Q: The target is a diguanylate cyclase from Sulfurospirillum, with this sequence: MNKQLQELTDLTMKEIRNLEIVLPEIYRDIFYSKAKDLGIKLSDIDKEAAMLYALRKIQLIRNETERSASALKENVMNAKIAITNKDNMALQFIENNMIELETRIASLLEELYIDELTRLYNRRWLFEKFLKDDHFTSSGHLAFVDLNHFKDVNDQFGHLVGDKVLHVIGKVLMKVPHTSAIRFAGDEFIILSEQHDEEEIHKILHTVNQNLLKTPFKHNKELFYIDFSFGVASFKAKDSFKKVLEDADTKMYDYKKSLK

The starting minibinder is: GDDDDRRRYERRILRLLTRIVKLLIKIIGGRPSPKEVRKELKKLAKKANDDDFDEEEIDWLLDMMEEFIEEILKESDDR

This is the structural model for those sequences.
């Protein structure tokens, strides 16, 4: 790691320490501010800043896991002493500590299944919580969603604006009722529904898309629009995820052709 | 009485310990490193639903859980 980037990271982390919520956009803005203060050229920094943010998130999860294991060890040791001493007040205190610890660890586990930028489920949630051995365990519909012209947005306005678009798309998809939404890769999303029929999920996603086309994004007084293409495939228990995804992808390709 | 209350707290603590350890295993990445400790977690979960726990069994279970926690901490250092 470049010494200048390490210094910028340390300064950025110091300033972020007091913030309750750190979005990638906020991290990047502070990082740019520190780079400007030190006279550091920004173009190569953009890629490394995004990667260092992801690495910091992984480190925080690791550190919280270690703290949790250490806290559990302390509570086990105190429980052994309280049992030996027949100390009911100590046992009650230990129980309360362990309830709180369970809540914190459950919250940490939940963060492993969330894409930080969009706050949607990530690939790990899909393969570990919804699928079993890469196969469905229920019946329903999968929509495969891909943002149109997302590369053009990044090329024209930069990756920070692209990240803001992904954040907004995540909020929009999260609001689709009775579904689970996943950020599958980059600008690709999956919507899972066990309650809607195929026609209903088509209508819902079409409506979401029409609303996106009526609501411009704004950057530096420029207005632009983004929408998506999608394809819907049915699944049943024991169906292969890969085959259902390929079917949805084919239908999404047909959707793209109908747009011209 | 005090003995009944103490046994109630002890059972609840053992159930909490079992649940917390299962959550930590999931966080580490799902590969069960200590197979013998996983067997003891199953025994602990079964005994936590059974009113026949005695103090020697509780002490033994807590010793096994402490050993398992040490293994979790050791794996975290290696990463």
């Amino acid at each position: 790691m470049n010494k200048q980037l390490q210094e910028l990271t340390d300064l950025t982390m110091k300033e972020i320490r007091n913030l309750e919520i750190v979005l990638p956009e906020i991290y990047r803005d502070i990082f740019y501010s520190k780079a400007k203060d030190l006279g550091i050229k920004l173009s190569d920094i953009d890629k490394e800043a995004a990667m260092l943010y992801a690495l910091r998130k992984i480190q925080l999860i690791r550190n919280e896991t270690e703290r949790s294991a250490s806290a559990l060890k302390e509570n086990v040791m105190n429980a052994k002493i309280a049992i030996t001493n027949k100390d009911n007040m100590a046992l009650q205190f230990i129980e309360n500590n362990m309830i709180e610890l369970e809540t914190r660890i459950a919250s940490l586990l939940e963060e492993l299944y969330i894409d930080e930028l969009t706050r949607l489920y990530n690939r790990r949630w899909l393969f570990e919580k919804f699928l079993k051995d890469d196969h469905f365990t229920s019946s329903g519909h999968l929509a495969f969603v891909d943002l149109n012209h997302f590369k053009d947005v990044n090329d024209q306005f930069g990756h920070l604006v692209g990240d803001k678009v992904l954040h907004v798309i995540g909020k929009v998809l999260m609001k689709v009722p009775h579904t689970s939404a996943i950020r599958f890769a980059g600008d690709e999303f999956i919507i899972l529904s066990e309650q809607h029929d195929e026609e209903e999920i088509h209508k819902i996603l079409h409506t979401v898309n029409q609303n996106l086309l009526k609501t411009p994004f704004k950057h530096n007084k420029e207005l632009f629009y983004i929408d998506f293409s999608f394809g819907v495939a049915s699944f049943k228990a024991k169906d292969s995820f890969k085959k259902v995804l390929e079917d949805a992808d084919t239908k999404m390709y047909d959707y793209k052709k109908s747009l011209k | 009485g005090d003995d009944d209350d103490r046994r109630r707290y002890e059972r609840r603590i053992l159930r909490l310990l079992t649940r917390i350890v299962k959550l930590l295993i999931k966080i580490i990445g799902g590969r069960p490193s200590p197979k013998e400790v996983r067997k003891e977690l199953k025994k602990l979960a079964k005994k936590a639903n059974d009113d026949d726990f005695d103090e020697e069994e509780i002490d033994w279970l807590l010793d096994m859980m402490e050993e398992f926690i040490e293994e979790i901490l050791k794996e975290s250092d290696d990463r």

A: All structures and binding outcomes here are predictions from modeled complexes, not measurements.

Q: With E10->D/E66->Q/S76->D, is the binder predicted to hold the target more firmly?

A: No, far less firmly, and no reliable pose emerges. In the parent sequence, E10 on helix 1 touches target I83, while on helix 3, E66 forms a salt bridge with target K80 and S76 meets the target's own E66. Glutamine cannot keep that bridge, and D76 would bring one acid near another, so either may contribute.

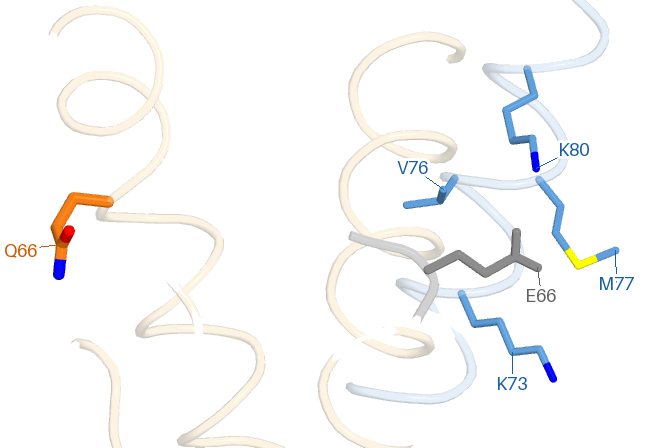
Binder E66->Q laid onto the parent's pose near target K73, V76, M77 and K80, with the old side chain gray, the new one orange and target residues blue. Here and below, any dashes link polar atoms that lie close in one sampled model; some don't hold up in repeat predictions, and the text doesn't count them.

Q: What does L17->T/E70->Q do to the computed strength of the complex?

A: It weakens it, leaving the pose uncertain. The parent's L17 rests against target L72, V76 and M98, a nonpolar patch likely ill suited to threonine's hydroxyl. Binder E70 also gives up the charge that pairs with target K73.

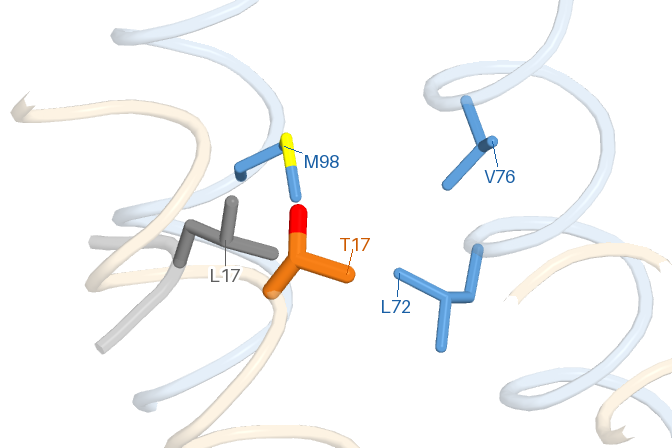
Binder L17->T with target L72, V76 and M98.

Q: If we swap in D2->E/E10->Q/G30->P, does the modeled hold change?

A: Not really, so the parent stays. Binder E2 keeps the backbone hydrogen bond to target N88, and Q10 still touches target I83, apparently needing no charge there. Loop position 30 makes no lasting contact either way. Binder Y9 gains a hydrogen bond to target Q92, without evident benefit.

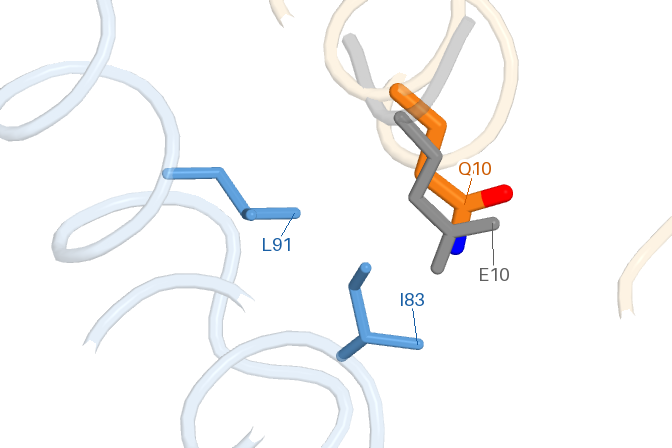
Binder E10->Q with target I83 and L91.

Q: Is the E10->M/I27->L variant expected to bind less or more avidly than the parent sequence?

A: More avidly, and it becomes the parent. Binder M10 offers target I83 a nonpolar partner in place of an acid, a plausible source of the gain. Binder L27 keeps isoleucine's contacts with target T65, L108 and L109 but loses L112. Neither mutation appears alone, so the credit cannot be assigned.

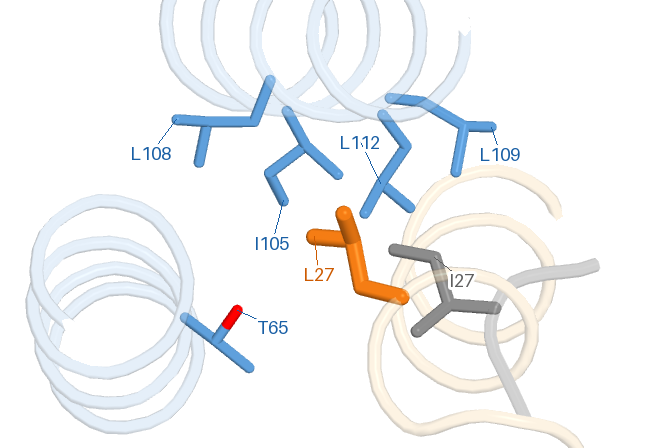
Binder I27->L with target T65, I105, L108, L109 and L112.

Q: Would I13->A/E66->F give a firmer predicted grip?

A: No, a much looser one, with no dependable pose. The parent's I13 nestles among target L91, I94, E95 and M98, a space alanine probably cannot fill. Phenylalanine at binder position 66 also removes the salt bridge to target K80, as glutamine did earlier.

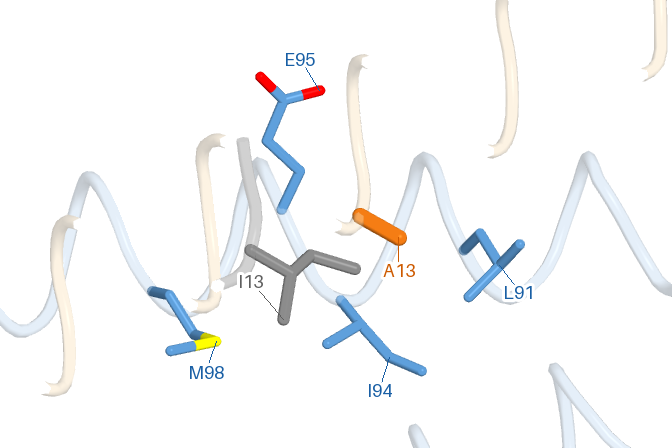
Binder I13->A laid onto the parent's pose near target L91, I94, E95 and M98.

Q: How does I25->L/D63->S/S76->I affect the strength of the modeled complex?

A: It strengthens it, and all three mutations carry forward. Binder S76 has no steady contact in this parent, whereas I76 lies against target T65 and E66 and makes a backbone hydrogen bond with R62. That added surface may be what helps. Binder S63 trades the salt bridge with target K80 for a hydrogen bond, and position 25 stays off the interface.

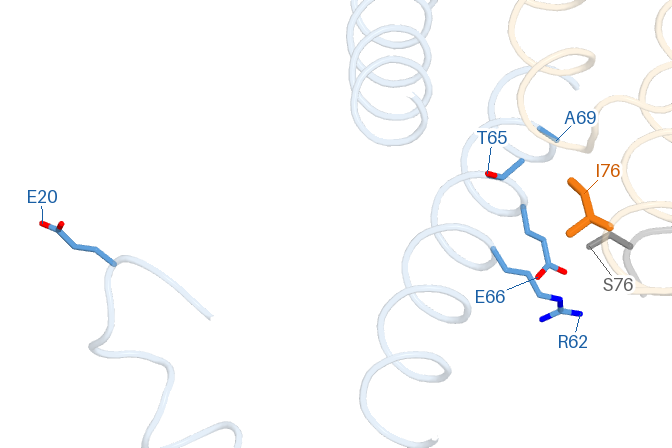
Binder S76->I with target R62, T65, E66 and A69.

Q: With R12->F/L24->A/E70->P swapped in, is the binder predicted to hold on any differently?

A: Yes, it loses hold badly and has no trustworthy pose. The binder gives up the salt bridges from R12 to target E95 and from E70 to target K73. It also shortens L24, which touches target A69 and I105, and proline may distort helix 3. Any of these could be costly.

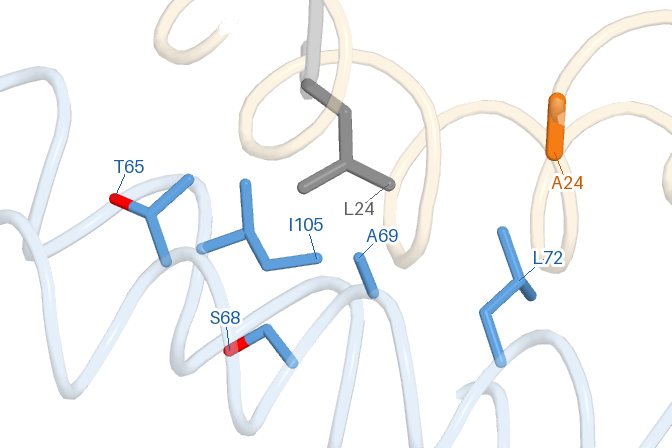
Binder L24->A laid onto the parent's pose near target T65, A69, L72 and I105.

Q: Does R6->E/I20->R bind less or more avidly in the predictions?

A: Far less avidly, with the pose unresolved. The parent's R6 touches target K86 and L91, and an acid might seem a better neighbor for that lysine. But binder I20 sits against target L72, M98 and E102, and arginine likely forces a charge into this mostly nonpolar site. Any benefit from E6 is hidden.

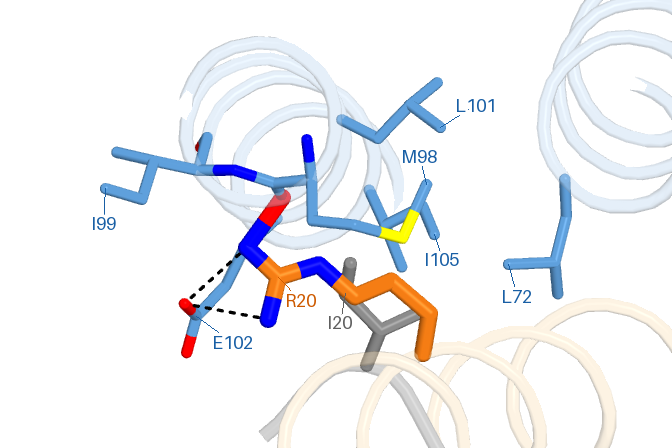
Binder I20->R with target L72, M98, E102 and I105.

Q: Is a firmer hold expected from R12->I/S63->P/R79->H?

A: No, a less firm one. Binder I12 still touches target E95 but cannot form a salt bridge. Binder P63 loses the hydrogen bond to target K80 and may strain helix 3, whose other contacts shift. At the binder's tail, H79 gains a backbone hydrogen bond with target R62, which apparently does not compensate.

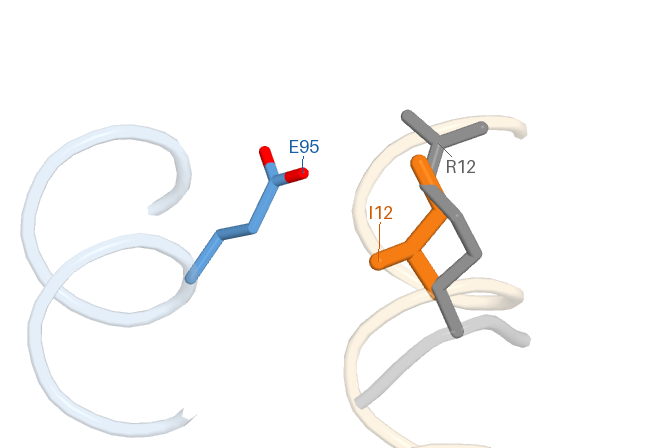
Binder R12->I with target E95.

Q: What is the predicted effect of L24->V/R79->K on the complex?

A: It weakens it. The parent's L24 reaches target A69 and I105, while the shorter valine only grazes T65 and I105. Binder position 79 merely brushes target R62 with either side chain, so lost packing at 24 is the likelier cause.

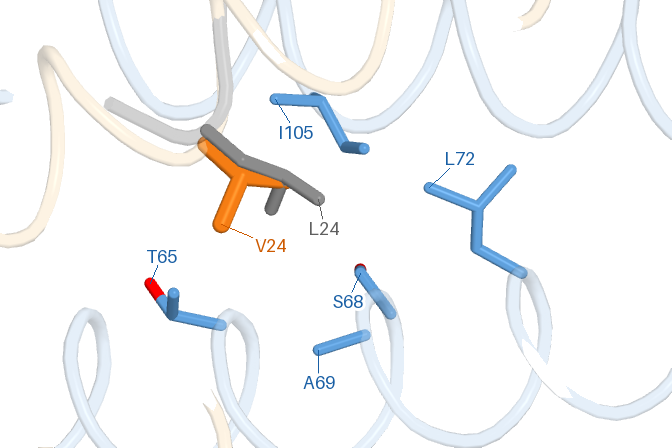
Binder L24->V with target T65, A69, L72 and I105.

Q: If we swap in L16->A/L62->Y/S63->G, does the computed grip differ?

A: Yes, it slips. The parent's L16 covers target E95, M98 and I99, but alanine hardly reaches M98. Binder G63 loses the hydrogen bond to target K80, and glycine tends to loosen helices. Binder Y62 keeps K80 while shifting from target V76 to A79 and I83, so tyrosine finds room, though its own effect is unclear.

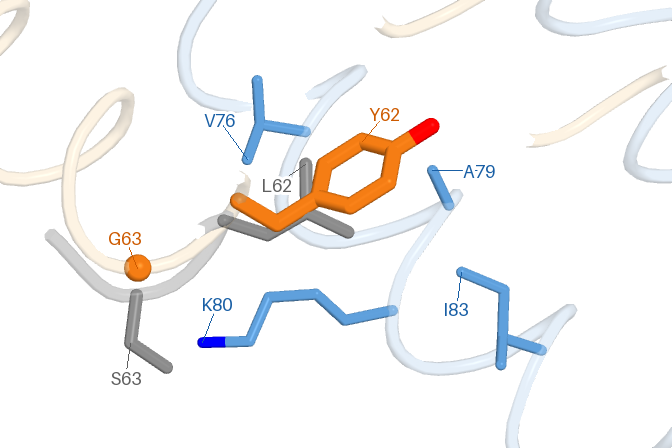
Binder L62->Y/S63->G with target V76, A79, K80 and I83.

Q: Is R12->L/L62->S predicted to bind less or more avidly than the parent?

A: Much less avidly. Binder L12 touches target E95 without the salt bridge. The parent's L62 leans on target V76 and K80, whereas serine only skims V76, and the neighboring hydrogen bond from binder S63 to K80 disappears too. Weakening both helices' contacts together may explain the size of the drop.

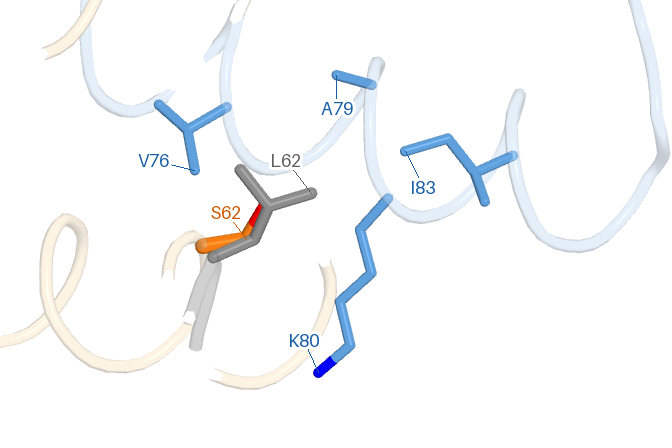
Binder L62->S with target V76, A79, K80 and I83.

Q: Would the modeled binder hold on more firmly with D2->M/D59->Q?

A: No, about as firmly as before, so the parent stays. Binder M2 loses the hydrogen bond to target N88, but D3 makes one instead. On helix 3, D59 scarcely meets target K80, while Q59 lies against it and hydrogen bonds to its backbone and to target T84. These exposed bonds may gain little over bonds to water.

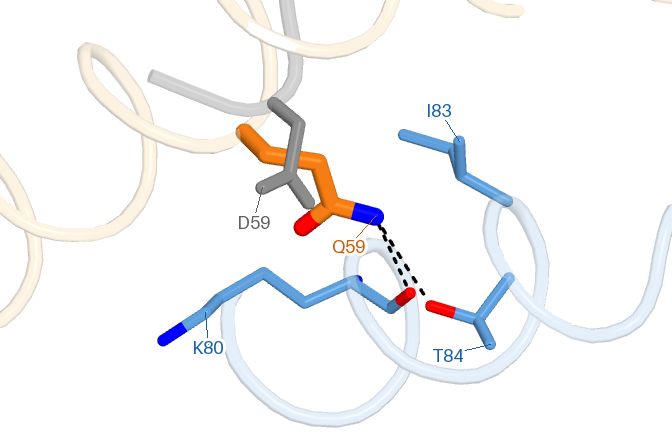
Binder D59->Q with target K80, I83 and T84.

Q: What does I20->K/L24->A do to the predicted strength of the complex?

A: It weakens it greatly, and no convincing pose remains. Like arginine, lysine at binder position 20 brings a charge toward target L72 and M98, which nearby E102 seemingly cannot offset. Alanine at 24 probably leaves a gap beside target A69 and I105, in keeping with the valine variant.

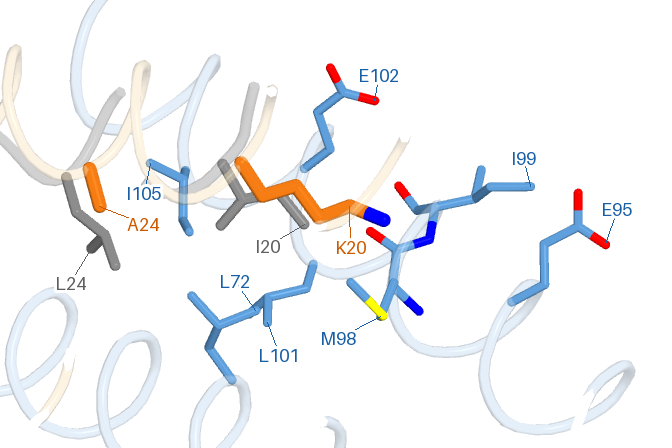
Binder I20->K/L24->A laid onto the parent's pose near target L72, M98, E102 and I105.

Q: Does swapping in D59->I/D77->R alter the expected hold?

A: Yes, the binder holds on better, and this becomes the parent. Binder I59 settles against target K80 and I83, adding nonpolar contact that aspartate lacks. The old D77 pairs with target R62 but sits near the like-charged target E66. R77 instead forms a salt bridge with that glutamate and a backbone hydrogen bond with R62. Either mutation, or both, could supply the gain.

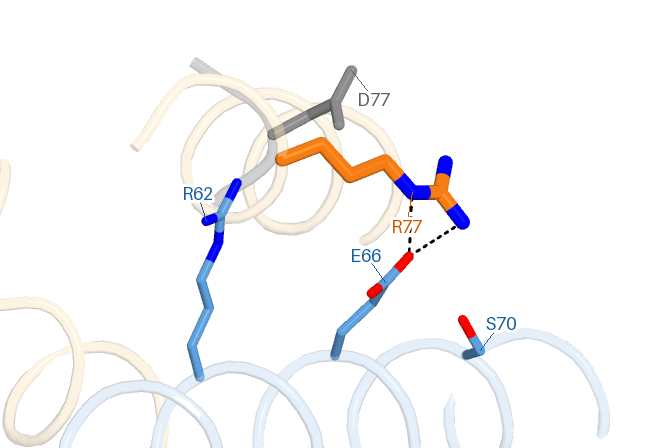
Binder D77->R with target R62, E66 and S70.

Q: Is D2->E/L17->V/R79->M computed to bind less or more avidly?

A: About equally avidly, so it is not kept. Binder E2 retains the backbone hydrogen bond to target N88, and M79 gains one with target R62. Binder V17 loses target L72 but keeps V76 and M98. Valine resembles threonine in size, so the earlier L17->T variant may have suffered from polarity or from its accompanying E70->Q.

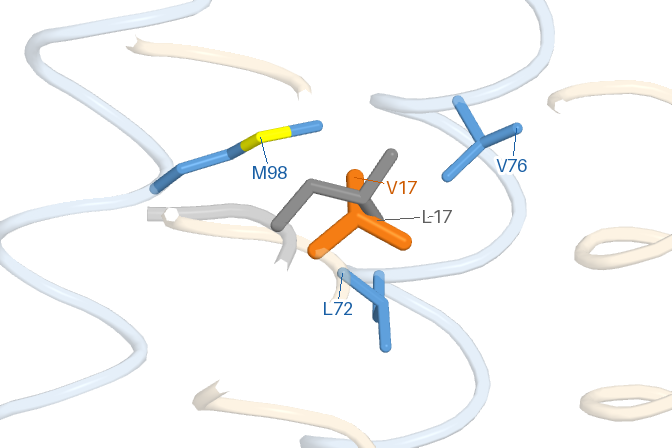
Binder L17->V with target L72, V76 and M98.

Q: Which design comes out best overall?

A: The one carrying E10->M/I25->L/I27->L/D59->I/D63->S/S76->I/D77->R. It has a confidently modeled interface and is predicted to bind far better than the start.

Its sequence is: GDDDDRRRYMRRILRLLTRIVKLLLKLIGGRPSPKEVRKELKKLAKKANDDDFDEEEIIWLLSMMEEFIEEILKEIRDR

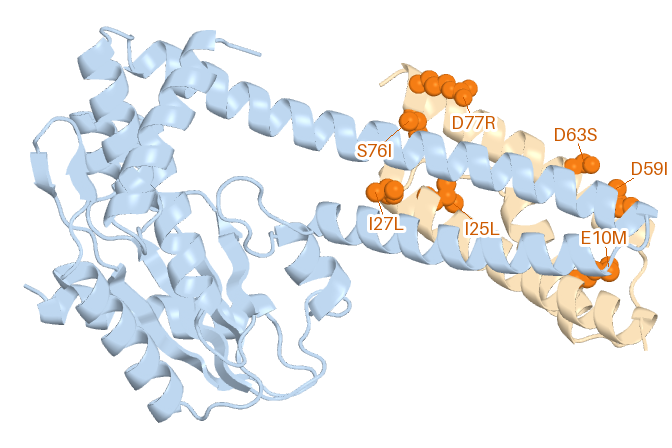
The whole final complex, with the target pale blue, the binder pale orange and side chains that differ from the start as orange spheres.

Q: What does this target want from a binder?

A: The predictions favor two helices presenting nonpolar side chains to the target's helical face. On binder helix 1, I13, L16, L17, I20, L23, L24 and L27 cover a strip from target L91 through M98 to L109. Position 24 seems to need leucine's reach, while 17 tolerates valine. On helix 3, binder L62, I69 and L73 cover the stretch from target A69 to K80. The improved variants add nonpolar contact at the edges, with binder M10 and I59 beside target I83, and binder I76 beside target T65.

Around this core, the models favor complementary polar partners: binder R12 and R19 for target E95 and E102, binder S63 and E66 for target K80, binder E70 for target K73, and binder R77 for target E66.

The predictions argue against a charge at binder position 20, small side chains at 13, 16, 24 or 62, losing the salt bridges at 12, 66 or 70, and proline or glycine within helix 3. Because every variant combines mutations, these preferences remain inferences.